Client: The target is the TfoX N-terminal domain-containing protein from Paracoccaceae.

Target sequence: MAAPQVFTDFIDEMRAEAPNLEITQMFGKPCAKLGGGKPVLSFYQDSMVFKLGVTRVQEIFATHLEAVPFDPSGKGRPFKDWVQVPEGIDTDWQALAREALGLK

Starting minibinder: MSPEELARVLARRLAEHFAGESEYYKIEDMDLFVQVTVNVDGRVDSADIIPETEERFYFIDNAGDGKAVELSFDEVIEELEKIKRRLEAQ

Predicted structure:
Amino acid sequence: MAAPQVFTDFIDEMRAEAPNLEITQMFGKPCAKLGGGKPVLSFYQDSMVFKLGVTRVQEIFATHLEAVPFDPSGKGRPFKDWVQVPEGIDTDWQALAREALGLK
Amino acid sequence: MSPEELARVLARRLAEHFAGESEYYKIEDMDLFVQVTVNVDGRVDSADIIPETEERFYFIDNAGDGKAVELSFDEVIEELEKIKRRLEAQ
């Protein structure tokens, strides 16, 4: 299965700071992880998805009106430590990815 | 039981069930879900299983459309065995 070009381009850019990034799958969608680690980035419905932990996710909801809960089953059971963020003028996907990857 | 404990229990149950077949099934605890990677001679697929309770699970086949199906534990086992058979037929 081929990942969307937007996601693969984004992961290629992030490899400048995290050369070990690998693309794999999670919940039938593309995701990325550091080698040997667990996935922390994914891509759903033209949005990046970030594993940032419960506290940070709550802060993101308070400051990013466009952010939505990540519900991979589609059954109203969102993962509280992940957040789905569409592309937007006030959204810095690279900064959020650095947080998820532990680069800040 | 917390979601993290449910995933940990599920991973243990799956590892126990497939203990004699570890060359085909890799069981990974992913905090809130379990990923099972099925490998037959280098041909690889995977599935993600989200526990709802100790006995009910959402199953997502990564070779499919990403649609979750609610299954019992025995049905999760059957679905994982179907993935292995699909890979064997390739």

Consultant: Every structure and binding outcome here comes from computation, not from experimental measurement.

Client: The first step is F33W, in a binder loop. How does it fare?

Consultant: Predicted binding is greatly reduced. The binder's Phe33 rests against the target's Met26, Phe27 and Phe79, a nonpolar group well suited to an aromatic ring. With tryptophan there, the prediction finds no reliable placement for the binder, so there are no new contacts to explain the loss. The starting design remains the running best.

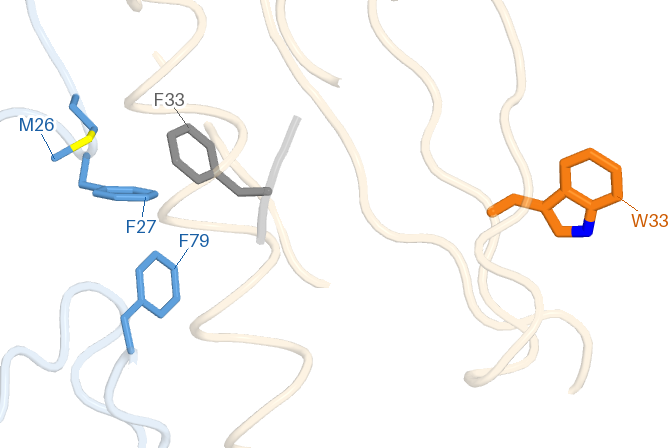
F33W is overlaid on the earlier pose, with the old side chain gray, the new one orange, and target residues Met26, Phe27 and Phe79 blue. Here and below, any dashes link polar atoms that lie close in one sampled model; the discussion ignores those that don't recur across predictions.

Client: What about F33I at the same position?

Consultant: It comes out far behind the start in the prediction, with no dependable model of the complex. Isoleucine is hydrophobic, but it is shorter than phenylalanine and branches near the backbone. It may be unable to cover the target's Met26, Phe27 and Phe79 as a flat ring does.

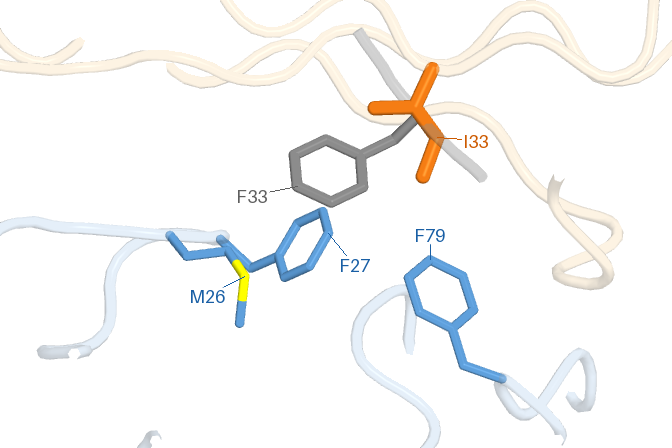
F33I is overlaid on the earlier pose beside target residues Met26, Phe27 and Phe79.

Client: How does N62K, in another binder loop, compare?

Consultant: This replacement sharply reduces predicted binding. The binder's Asn62 lies against the target's Gln25 and hydrogen-bonds to the backbone of its Phe27 and Gly28. The lysine variant cannot be placed with confidence. A long, charged side chain probably cannot reproduce the bonds made by a short amide.

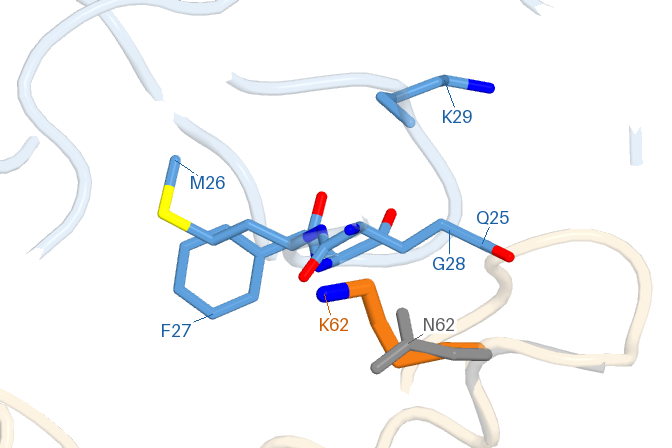
N62K is overlaid on the earlier pose along the target stretch from Gln25 to Lys29.

Client: And if that step is N62W instead?

Consultant: Predicted binding is reduced, so the start is still the running best. Trp62 keeps the contact with the target's Gln25 but loses both backbone hydrogen bonds, and the binder's Met30 comes away from the target's Lys38. Extra ring surface seems a poor exchange for well-placed polar bonds.

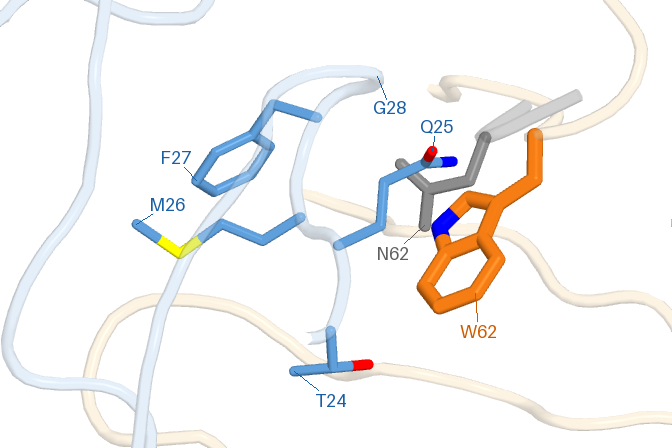
N62W is shown with the target stretch from Thr24 to Gly28.

Client: What does the loop replacement E52I do?

Consultant: It comes out ahead in the prediction and becomes the running best. The binder's Glu52 lies against the target's Arg77 and forms a salt bridge with it, whereas Ile52 only grazes that residue. The contacts do not explain the gain, though they suggest this salt bridge is dispensable. Exposed charge pairs often contribute little because water competes for both partners.

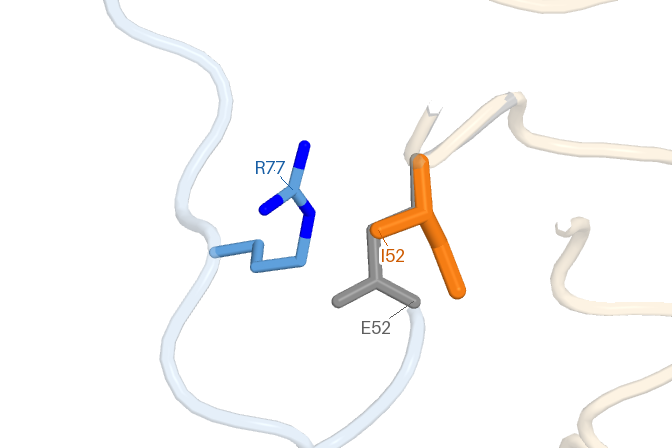
E52I is shown beside the target's Arg77.

Client: With Ile52 carried forward, what happens with D48I in the binder's third strand?

Consultant: Predicted binding is reduced. Asp48 touches the target's Phe27 and hydrogen-bonds to its backbone, a bond the isoleucine side chain cannot make. Ile48 meets the target's Met26 instead, as do the binder's Met30 and Gln35.

Elsewhere, the binder loses the salt bridge from Asp31 to target Lys38, the hydrogen bond from Gln35 to the backbone of target Gln25, and the contact from Ile50 to target Phe27. Its Lys26 also comes near the target's like-charged Lys33. I infer that Asp48 helps align the wider interface.

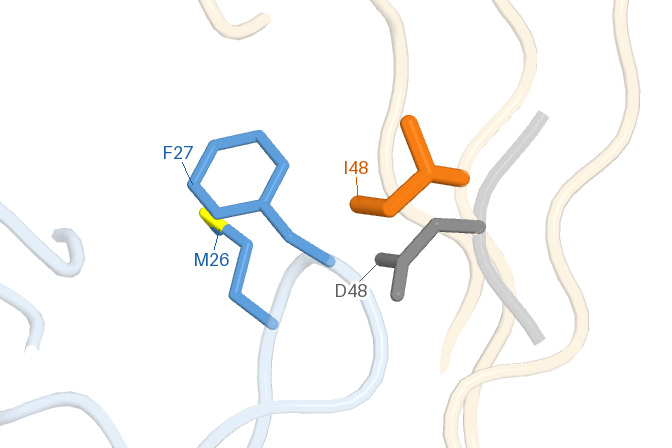
D48I is shown with target residues Met26 and Phe27.

Client: How does I60D, in the fourth strand, turn out?

Consultant: The prediction puts it far behind the running best. The binder's Ile60 sits against the target's Phe27, and with aspartate no convincing complex emerges. A likely reason is that the replacement removes nonpolar contact and puts a charge, which prefers water, beside an aromatic ring.

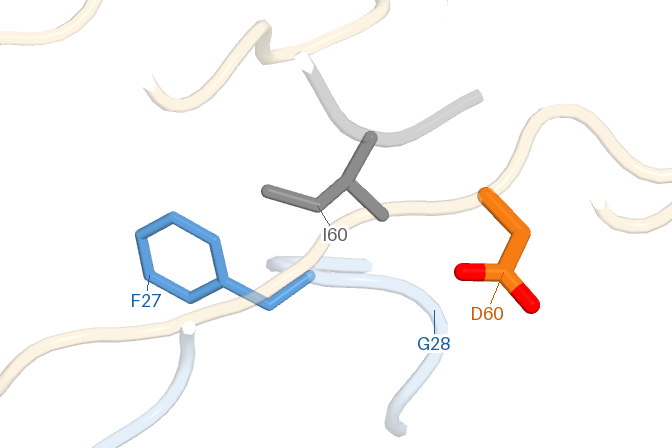
I60D is overlaid on the earlier pose near target residues Phe27 and Gly28.

Client: Back at binder position 62, what is the result of N62L?

Consultant: Predicted binding is greatly reduced, and the binder's placement becomes uncertain. Leucine is close to asparagine in size, but its side chain cannot hydrogen-bond to the backbone of the target's Phe27 and Gly28. Together with the lysine and tryptophan results, this points to the amide itself as the useful feature.

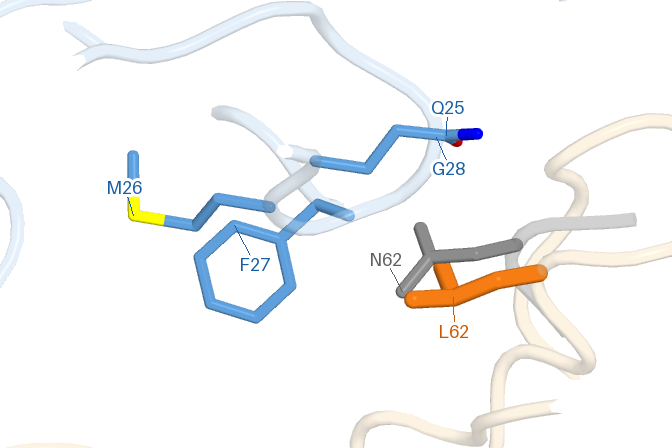
N62L is shown with target residues Gln25, Met26, Phe27 and Gly28.

Client: What about I50F in the third strand?

Consultant: That step comes out far behind in the prediction. The binder's Ile50 fits against the target's Phe27 and Phe79, while the phenylalanine variant has no trustworthy bound arrangement. Aromatic neighbours do not guarantee room for another ring, and this one may crowd a space that isoleucine already fills.

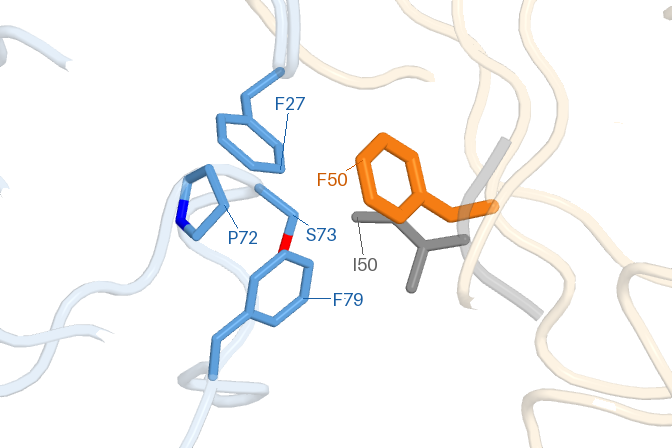
I50F is shown among target residues Phe27, Pro72, Ser73 and Phe79.

Client: How does Y58K, in the fourth strand, compare?

Consultant: It reduces predicted binding by a wide margin. The binder's Tyr58 lies along a target loop, touching Ser73, Lys75 and Arg77. Lysine yields no reliable complex. It gives up the broad ring and would bring a positive charge toward two positive target residues, either of which could account for the loss.

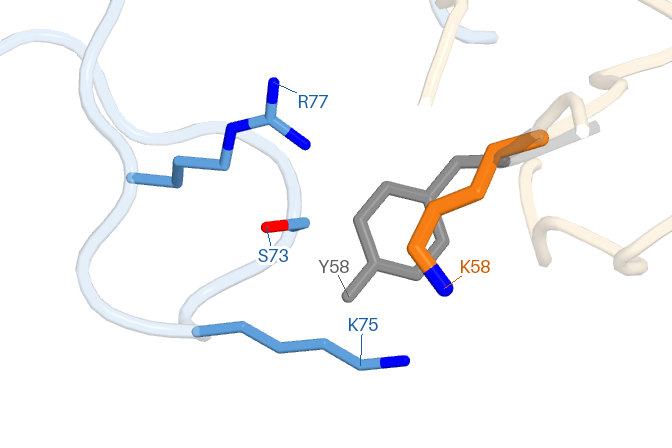
Y58K is shown with target residues Ser73, Lys75 and Arg77.

Client: And the replacement I50Y?

Consultant: This falls far behind the running best in the prediction. The contacts of binder Ile50 with the target's Phe27 and Phe79 give way to an uncertain placement. Tyrosine and phenylalanine fare alike here, which suggests that their shared ring, more than tyrosine's hydroxyl, is the difficulty.

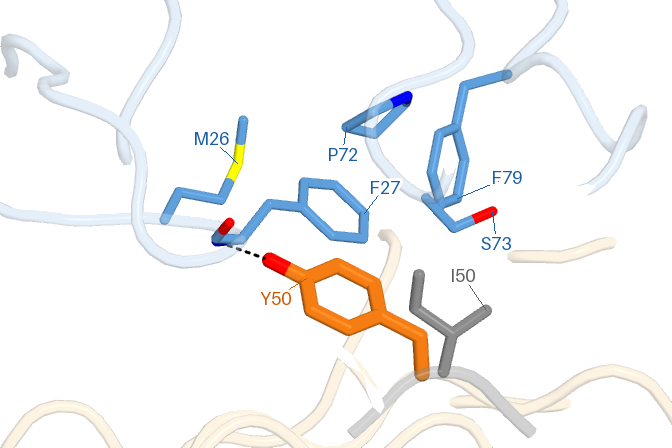
I50Y is shown among target residues Met26, Phe27, Pro72, Ser73 and Phe79.

Client: What does P51V do, one position along the same strand?

Consultant: Predicted binding is reduced. Proline and valine at binder position 51 both make only marginal contact with the target's Arg77, so the contacts offer no explanation. Proline restricts the backbone and may help hold the neighbouring Ile50 in place, but that is conjecture.

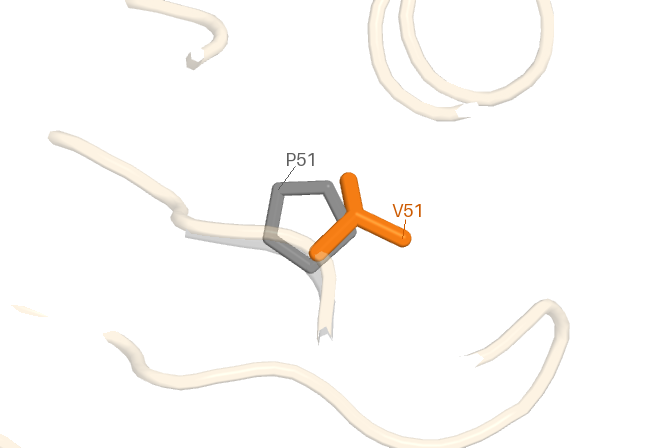
P51V is shown with no target residue close enough to be drawn.

Client: What happens when F33W is made on the running best, which carries E52I?

Consultant: Predicted binding is improved, and this becomes the running best. Trp33 keeps the contacts that Phe33 makes with the target's Met26, Phe27 and Phe79, and also reaches Trp82 on a target strand. The larger ring plausibly covers more of this nonpolar patch.

The same replacement comes out far behind on the starting design, which differs only at position 52. The contacts do not show why, but the pair of results cautions against judging a replacement from a single sequence background.

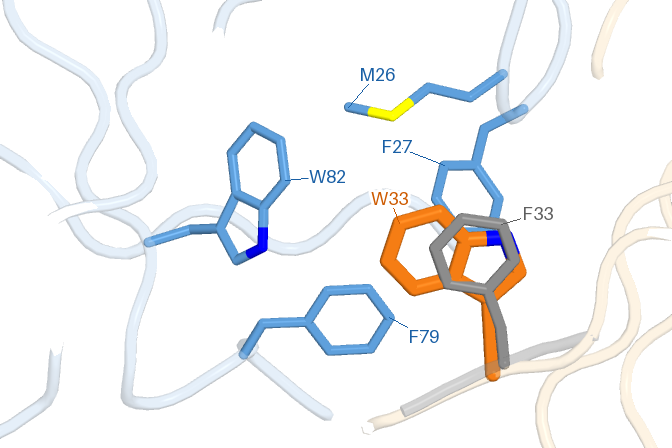
F33W is shown with target residues Met26, Phe27, Phe79 and Trp82.

Client: With Trp33 and Ile52 in place, how does D48L fare?

Consultant: It comes out far behind in the prediction, without a credible bound structure. In the running best, the binder's Asp48 touches the target's Met26 and Phe27 and hydrogen-bonds to the Phe27 backbone. Leucine, like isoleucine, has no side-chain atom to make that bond. This position appears to need a polar group despite its nonpolar neighbours.

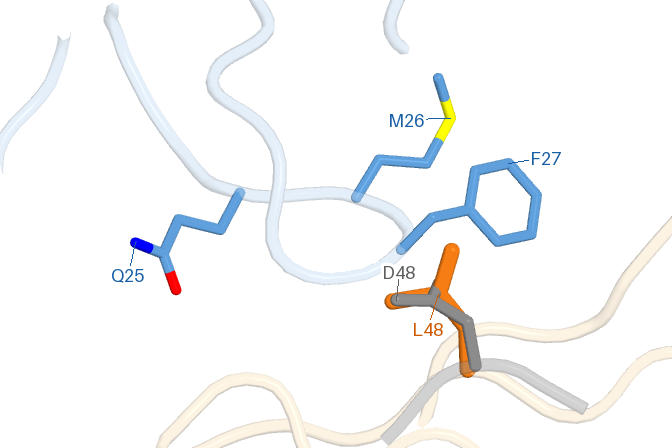
D48L is shown with target residues Gln25, Met26 and Phe27.

Client: What is the effect of W33T?

Consultant: Predicted binding is greatly reduced. Thr33 retains contact with the target's Phe27 but loses Met26, Phe79 and Trp82. The binder also shifts, and its Asn62 loses the hydrogen bond to the backbone of target Phe27. A large ring at position 33 seems both to fill the patch and to steady contacts elsewhere, so Trp33 stays.

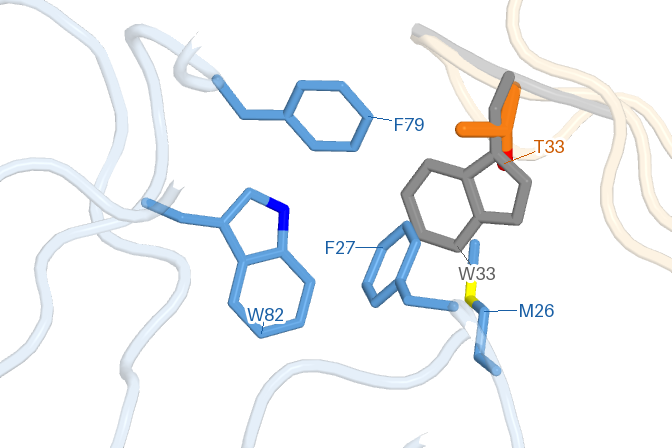
W33T is shown with target residues Met26, Phe27, Phe79 and Trp82.

Client: How about L32E, next door in that loop?

Consultant: Predicted binding is essentially unchanged, and the running best keeps Leu32. Glu32 still touches the target's Phe79 as leucine does, perhaps through the carbon portion of its side chain. It also sits near the target's negatively charged Asp81, and the binder's Met30 loses contact with target Lys38. Those changes appear to be tolerated, without any net benefit.

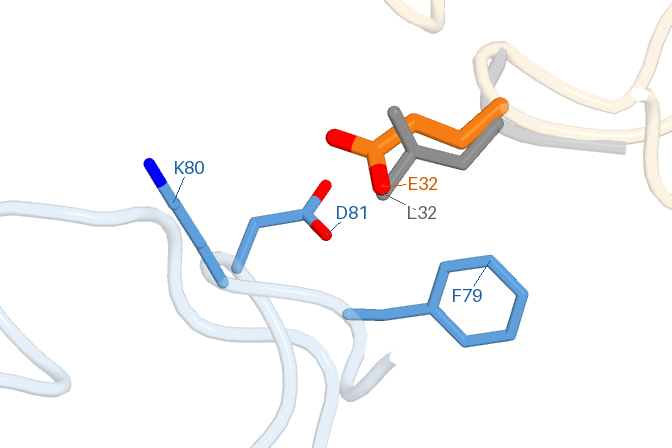
L32E is shown with target residues Phe79, Lys80 and Asp81.

Client: What does D61E, in the fourth strand, give?

Consultant: This step comes out ahead in the prediction and is carried into the running best. Neither Asp61 nor Glu61 of the binder makes a consistent contact with the target, so the contacts leave the gain unexplained. Glutamate generally suits strands better than aspartate does, and it might support the neighbouring Ile60 and Asn62 indirectly.

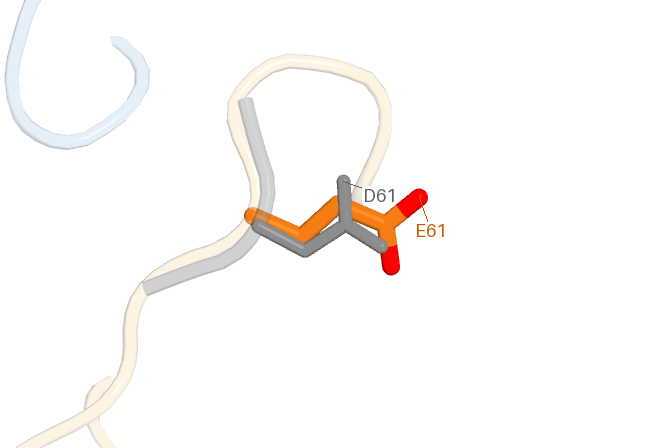
D61E is shown with no target residue near enough to be drawn.

Client: And I60Y on that design?

Consultant: Predicted binding is strongly reduced. Tyr60 keeps the contact that Ile60 has with the target's Phe27 and adds hydrogen bonds to the backbone of target Pro72 and Ser73. However, the binder's Ile50 and Ala68 both lose target Ser73, and its Tyr58 loses target Arg77. The longer side chain may push that target loop away, costing more than the new bonds supply.

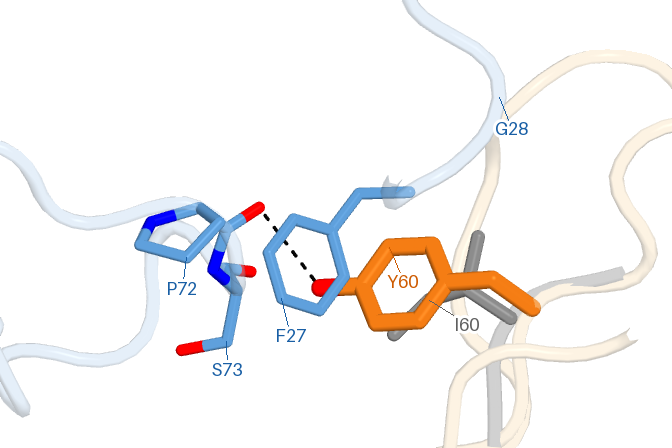
I60Y is shown with target residues Phe27, Gly28, Pro72 and Ser73.

Client: Which design ranks highest overall?

Consultant: The one carrying F33W, E52I and D61E. It comes out far ahead of the start in the prediction, and its interface is modelled with confidence.

Final sequence: MSPEELARVLARRLAEHFAGESEYYKIEDMDLWVQVTVNVDGRVDSADIIPITEERFYFIENAGDGKAVELSFDEVIEELEKIKRRLEAQ

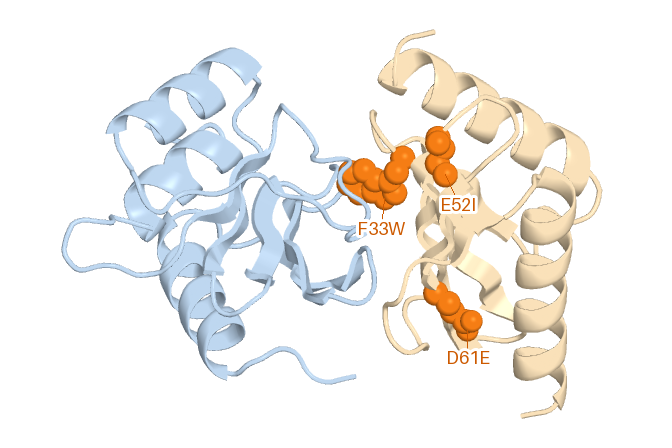
The whole final complex is shown with the target pale blue, the binder pale orange, and binder residues Trp33, Ile52 and Glu61 as orange spheres.

Client: What does this target want from a binder?

Consultant: The predictions favor a closely fitted nonpolar surface around the target's Phe27 and Phe79. Binder position 33 needs a large aromatic ring, with tryptophan preferred when Ile52 is present, while isoleucine and threonine do poorly. At binder positions 50 and 60, isoleucine is favored over the aromatic residues tried, and over aspartate at 60. The binder's Tyr58 suits the target loop bearing Lys75 and Arg77 much better than lysine does.

The predictions also favor short polar side chains that bond to the target backbone around Phe27 and Gly28, namely the binder's Asp48 and Asn62. Away from that centre, they prefer Pro51, Ile52 and Glu61 in the binder for reasons the contacts leave open, although Ile52 does rest against target Arg77 in the final model. Binder position 32 accepts leucine or glutamate. The binder's Asp31 forms salt bridges with target Lys38 and Lys51, but no step tests their worth.

For predicted binding, avoid trading the hydrogen bonds at 48 and 62 for hydrophobic bulk, shrinking the ring at 33, crowding positions 50 and 60, or placing aspartate at 60 or lysine at 58.